The binder covered a surface made mostly of strands on a clan AA aspartic protease from a Myxococcales bacterium: a hydrophobic patch bordered by accessible backbone and charged side chains. All structures and binding outcomes here were computed, not measured.

Target sequence: MKRFATSFDPDGELIVVEGRIAGPRGSSGGRLVLDTGAAMTTITPELAELLGYSAREGLRRTRVHTALGSEEGYLLEVAELMALGTVLQRFRVHVFDLGYDDIDGLVGLSFLRRLNYEIRSAEYRVLVEPVARATA

Starting minibinder, 70 residues: MIKNYHVNFQFKGRYLLAFFNREEGSDELELDPVFERDSPDPTSPVRYVTDEMSEEELEEILALFQDKLQ

Computed backbone of the complex, before any changes:
Amino acid sequence: MKRFATSFDPDGELIVVEGRIAGPRGSSGGRLVLDTGAAMTTITPELAELLGYSAREGLRRTRVHTALGSEEGYLLEVAELMALGTVLQRFRVHVFDLGYDDIDGLVGLSFLRRLNYEIRSAEYRVLVEPVARATA
Amino acid sequence: MIKNYHVNFQFKGRYLLAFFNREEGSDELELDPVFERDSPDPTSPVRYVTDEMSEEELEEILALFQDKLQ
């Protein structure tokens, strides 16, 4: 069985992968950091607003302290998130400002626990087994 | 380096979402996974269907996109 494969920048400090998120106004592509140390998957408020979400539609509000200061965030159910050859629907994410200008979100353990993946650091690749399980 | 693509398209009356990849400098396009939606609406239910599709169907899909993806 072939595995989904994607490359990451060998000179980058972070593993950045391409994702796509859907909301009431359509879908948008995004640059997502693969972060096995993050419990929750996150998107920026800018991306959420572009897709037609707001804090009023959030499940609850949260407060987040970052190196850039204190930011309010919220827990949100997005219609769809695609990343790493995987599609999850009605998926919960945090929404808050990550402090990077060209990063739209993080793929955290809330997403990654649905997958079997391998980070091939010397090859600058992420390999992911096909996601038959995502339908069960 | 690997380039990744995803495409929503209609195939034999089905609404499919397919993921492709290609090594830089290679002509070989790889396809997996393939999902099916109930309708063109991006919020409609999505199901993994790669293992339900024949090798011939997968090869047809690859041929459709072989020269269309950069």
């Amino acid at each position: 069985m072939k595995r989904f494969a994607t490359s990451f920048d060998p000179d980058g400090e972070l593993i950045v992968v391409e994702g796509r998120i859907a909301g009431p106004r359509g879908s948008s592509g995004g640059r997502l950091v693969l972060d096995t140390g993050a419990a929750m998957t996150t998107i920026t408020p800018e991306l959420a607003e572009l897709l037609g979400y707001s804090a009023r539609e959030g499940l609850r509000r949260t407060r987040v302290h970052t190196a850039l200061g204190s930011e309010e965030g919220y827990l949100l159910e997005v219609a769809e998130l695609m990343a790493l050859g995987t599609v999850l629907q009605r998926f919960r994410v945090h929404v808050f400002d990550l402090g990077y200008d060209d990063i739209d979100g993080l793929v955290g353990l809330s997403f990654l626990r649905r997958l079997n993946y391998e980070i091939r650091s010397a090859e600058y690749r992420v390999l992911v087994e096909p996601v038959a399980r995502a339908t069960a | 380096m690997i380039k990744n693509y995803h495409v929503n398209f209609q195939f034999k009356g089905r609404y499919l979402l397919a993921f492709f990849n290609r090594e830089e400098g290679s002509d070989e396009l790889e396809l997996d996974p393939v999902f099916e939606r109930d309708s063109p609406d991006p919020t409609s239910p999505v199901r993994y269907v790669t293992d339900e599709m024949s090798e011939e169907e997968l090869e047809e899909i690859l041929a459709l996109f072989q020269d269309k993806l950069q």

Binder F19 lay against the patch, formed by target F4, M82, G85 and V87. Around it, binder I2 and V46 made backbone hydrogen bonds, while binder E23, E30 and R37 formed salt bridges with target R125, K2 and E80, respectively. Each candidate carried replacements in the best binder so far, called the parent.

With N to R at position 4, the complex was predicted to hold far less tightly than the parent's. This first-strand asparagine had hydrogen-bonded to target T6 and the backbone of A5. Arginine was probably too long to reproduce those bonds, and no reliable pose emerged.

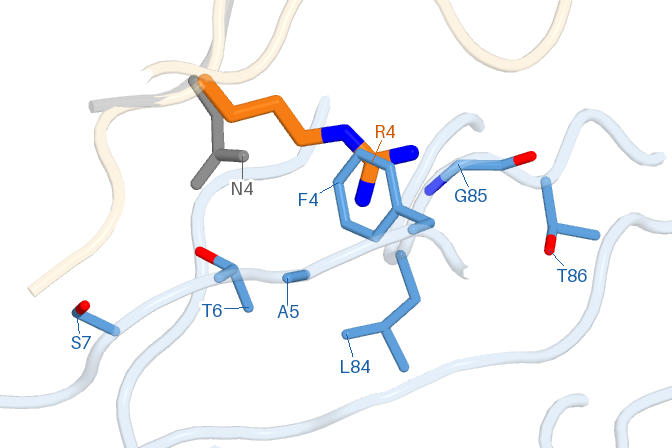
N to R at position 4, overlaid on the parent's pose, with the old side chain gray, the new one orange and target residues, including F4, A5 and T6, blue. Dashes in these pictures mark polar contacts in a single prediction; the text follows the consensus of the predictions, so the two can differ.

I to Y at position 2, V to H at 46 and D to Y at 51: predicted binding deteriorated sharply. Binder I2 and V46 had made backbone hydrogen bonds to target S7 and Q89, whereas D51 had no lasting contact. Rings may have disturbed those pairings, but no replacement was isolated.

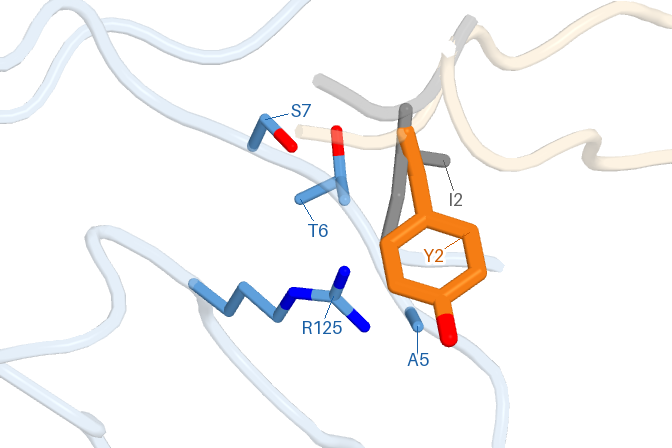
I to Y at position 2, overlaid on the parent's pose near target A5, T6, S7 and R125.

For F to Y at position 19, the computed call was far worse. The new hydroxyl on the second strand may have been costly to bury against target M82 and V87, although the candidate's placement was too uncertain to tell.

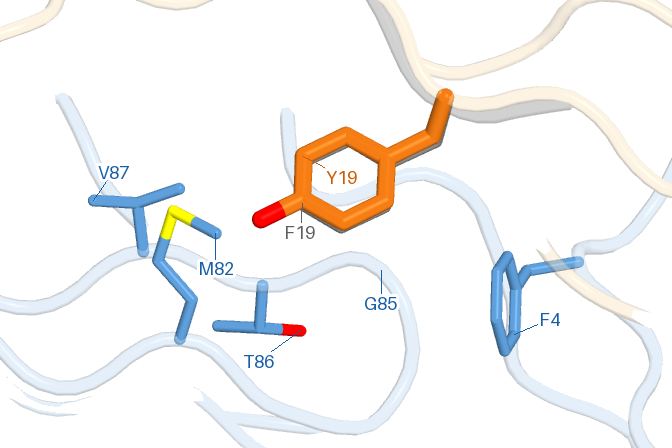
F to Y at position 19, overlaid on the parent's pose near target F4, M82 and V87.

What Q to E at position 66 did, basically, was leave predicted binding as it was. Neither side chain at this helix position steadily touched the target, and the parent was kept.

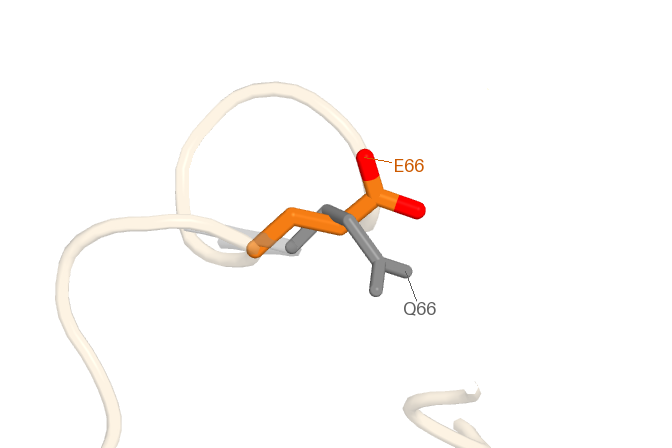
Q to E at position 66, with no target residue close enough to draw.

Once M to Y at position 1, I to Y at 2 and P to Y at 33 were introduced, the modelled interaction weakened greatly. Binder M1 had rested on target S7 and P10, binder I2 on target A5, T6 and R125, and binder P33 on target G85. Any of the tyrosines could have crowded its site.

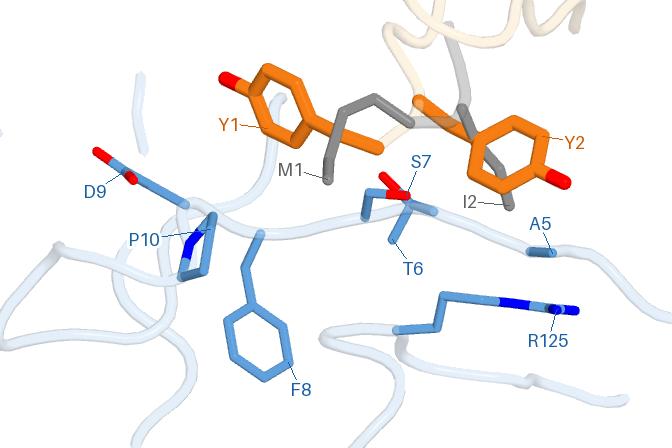
M to Y at position 1 and I to Y at 2, near target A5 through P10 and R125.

With R to F at position 47, the complex was predicted to be much looser than the parent's. This fourth-strand arginine had no persistent target partner, so the contacts did not explain the loss.

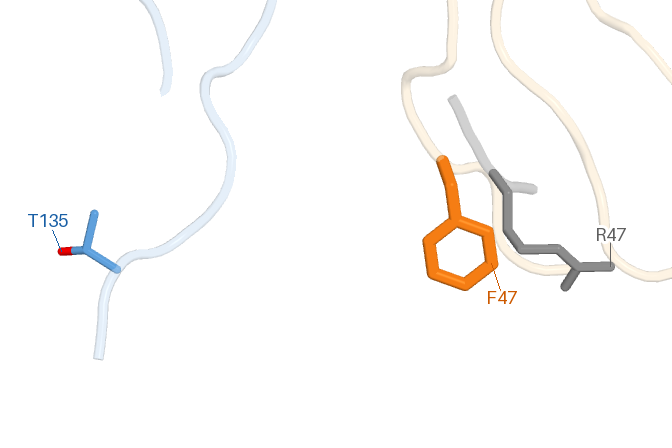
R to F at position 47, near target T135.

M to L at position 1, N to G at 4 and P to E at 42: computed binding fell steeply. Glycine removed the hydrogen-bonding side chain of binder N4, while glutamate put a negative charge in a loop that had grazed target E80. Either could have hurt, as could the leucine.

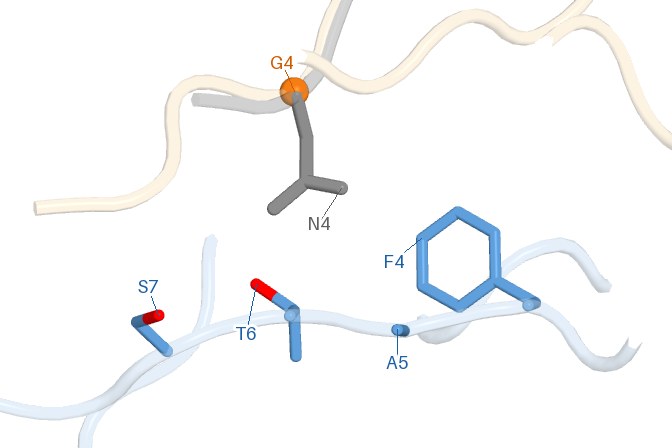
N to G at position 4, overlaid on the parent's pose near target F4 through S7.

For R to W at position 47, the prediction was far worse. As with phenylalanine, no dependable pose emerged, and no lost target contact accounted for the result.

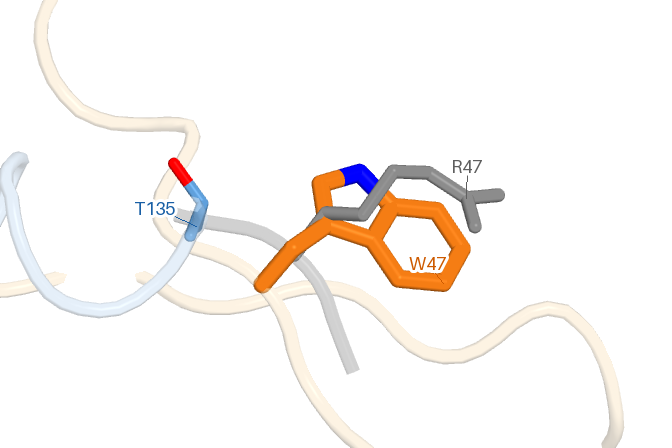
R to W at position 47, overlaid on the parent's pose near target T135.

What D to N at position 32 did was boost predicted binding greatly. On the third strand, aspartate had leaned on target P130; asparagine instead hydrogen-bonded to the backbone of target K2. A neutral amide can donate hydrogen bonds and is easier to bury than a carboxylate, which plausibly suited this site. This candidate became the parent.

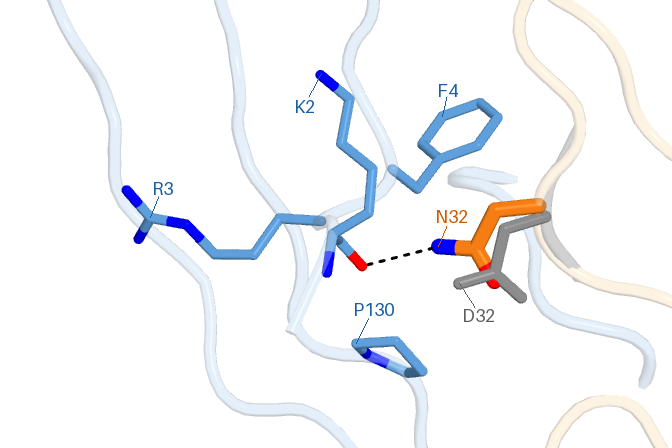
D to N at position 32, near target K2, R3, F4 and P130.

Once N to S at position 32 was introduced, the modelled interaction persisted about unaltered. Serine kept the bond to the target K2 backbone and also nestled against that residue, suggesting that either small, neutral, polar side chain could serve. The parent retained asparagine.

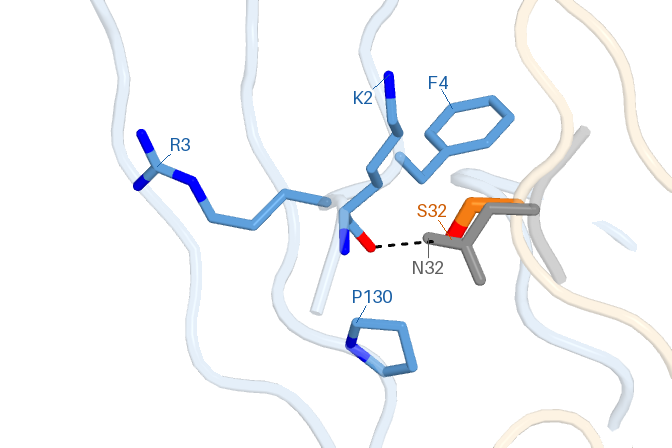
N to S at position 32, near target K2, R3, F4 and P130.

With R to E at position 37, the candidate was expected to bind far less tightly than the parent. This third-strand arginine had formed a salt bridge with target E80, so reversing the charge probably turned attraction into repulsion.

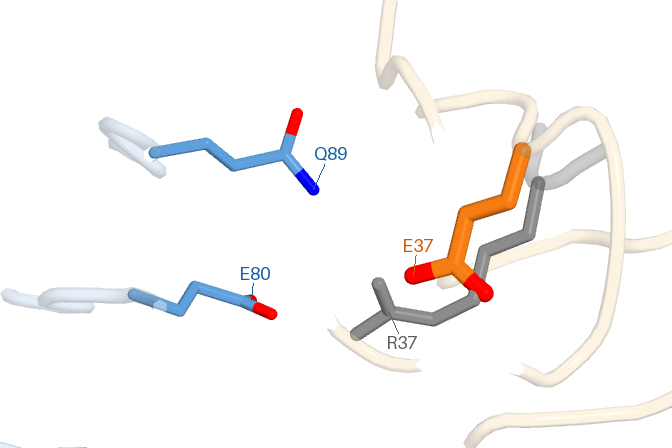
R to E at position 37, near target E80 and Q89.

P to M at position 33, T to I at 43 and R to I at 47: predicted binding deteriorated badly. Binder P33 had sat against target G85, T43 had only brushed target A22 and Q89, and binder R47 lacked a regular partner. Without a trustworthy pose, and with the replacements combined, the cause stayed unresolved.

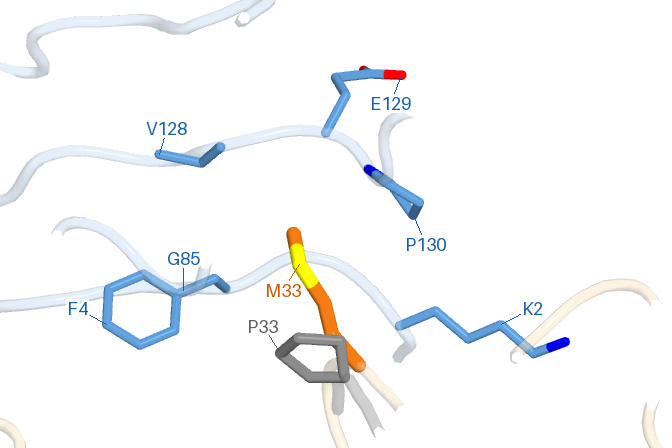
P to M at position 33, near target K2, F4, G85 and P130.

For E to K at position 30, N to I at 32 and R to Y at 47, the computed verdict was far worse. Lysine put a like charge where glutamate had paired with target K2, and isoleucine's side chain could not hydrogen-bond to that residue's backbone. Both were plausible causes, alongside another ring at binder position 47.

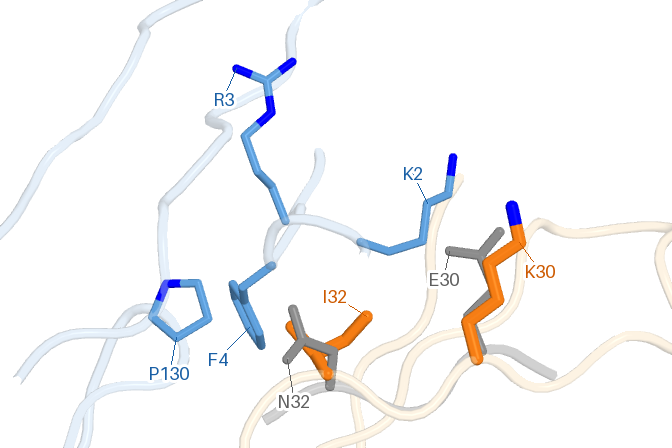
E to K at position 30 and N to I at 32, near target K2, R3, F4 and P130.

What F to M at position 35, R to K at 37 and R to F at 47 did was reduce predicted binding severely. Methionine removed a ring from target V87, and lysine shortened the reach toward target E80. However, the replacement at 47 had already done badly alone, so the other two could not be judged.

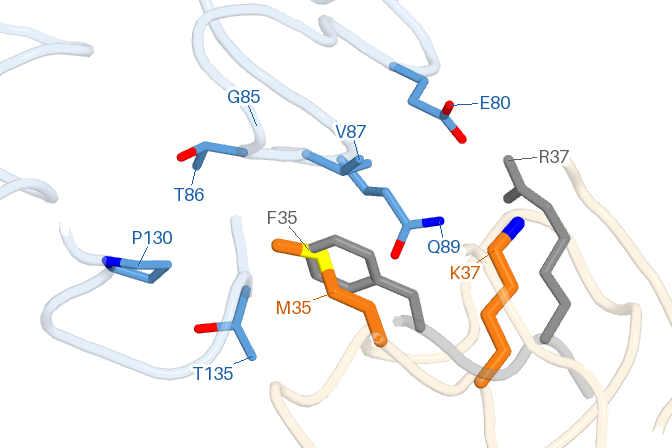
F to M at position 35 and R to K at 37, near target E80, V87 and Q89.

Once F to Y at position 35 was introduced, the modelled interaction strengthened. The third-strand ring still lay on target V87 and gained a hydrogen bond to the backbone of target G85, presumably through its hydroxyl. The contrast with binder position 19 suggested that an added hydroxyl needs a well-placed partner. This candidate became the parent.

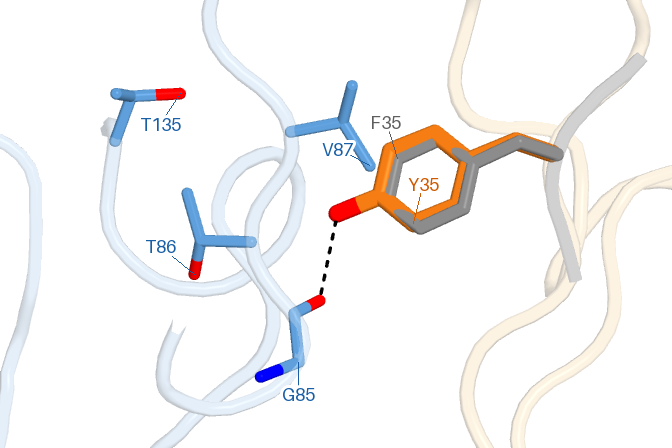
F to Y at position 35, near target G85, T86 and V87.

With K to R at position 12, the complex was predicted to hold about as tightly as the parent's. This loop position kept its charge and made no sustained target contact before or after. The parent stayed.

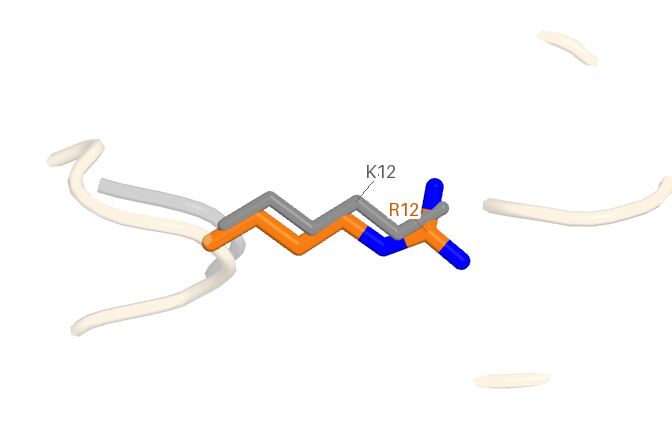
K to R at position 12, with no target residue close enough to draw.

N to E at position 8, K to R at 12 and P to V at 33: predicted binding improved, and all were carried forward. Positions 8 and 12 had no steady target contact either way. Where proline had rested on target G85, valine only skimmed target M1, F4 and G85. Meanwhile, binder N32 gained contact with target F4, and binder Y35 a hydrogen bond to the target V87 backbone. The third strand may have settled more favorably, but no single replacement could be credited, and K to R alone had made little difference.

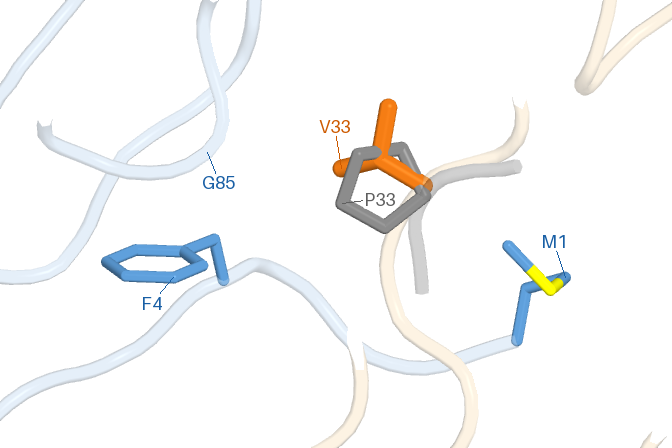
P to V at position 33, near target M1, F4 and G85.

That candidate was the best overall. It carried E8, R12, N32, V33 and Y35, and was predicted to bind far better than the starting design.

Final sequence: MIKNYHVEFQFRGRYLLAFFNREEGSDELELNVVYERDSPDPTSPVRYVTDEMSEEELEEILALFQDKLQ

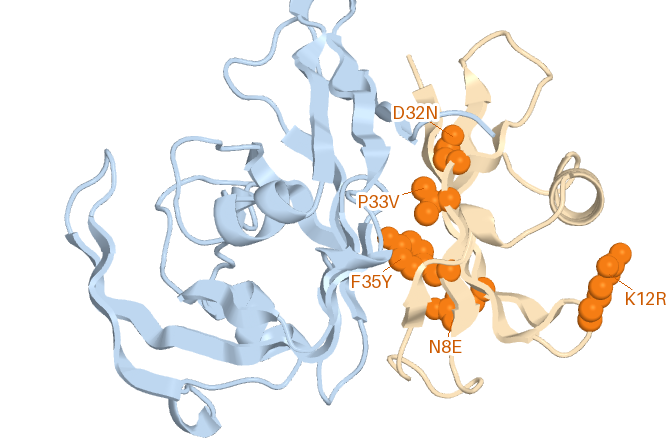
The final complex, with the target pale blue, the binder pale orange and side chains that differ from the start as orange spheres.

Against this target, the predictions favored a binder that covered the hydrophobic patch and hydrogen-bonded to the surrounding backbone. The clearest gains came from a small, neutral, polar side chain at binder position 32, asparagine or serine, facing the target K2 backbone, and from tyrosine at 35, joining ring contact with bonds to target G85 and V87. They also favored keeping asparagine at 4 for target A5 and T6, phenylalanine at 19 for the patch, and arginine at 37 opposite target E80. Aliphatic residues at 2 and 46 and glutamates at 23 and 30 stayed in the interface, though none was tested alone.

The replacements to avoid, by these predictions, were arginine at 4, tyrosine at 19, a negative charge at 32 or 37, and an aromatic ring at 47, where arginine was preferred despite having no steady target contact.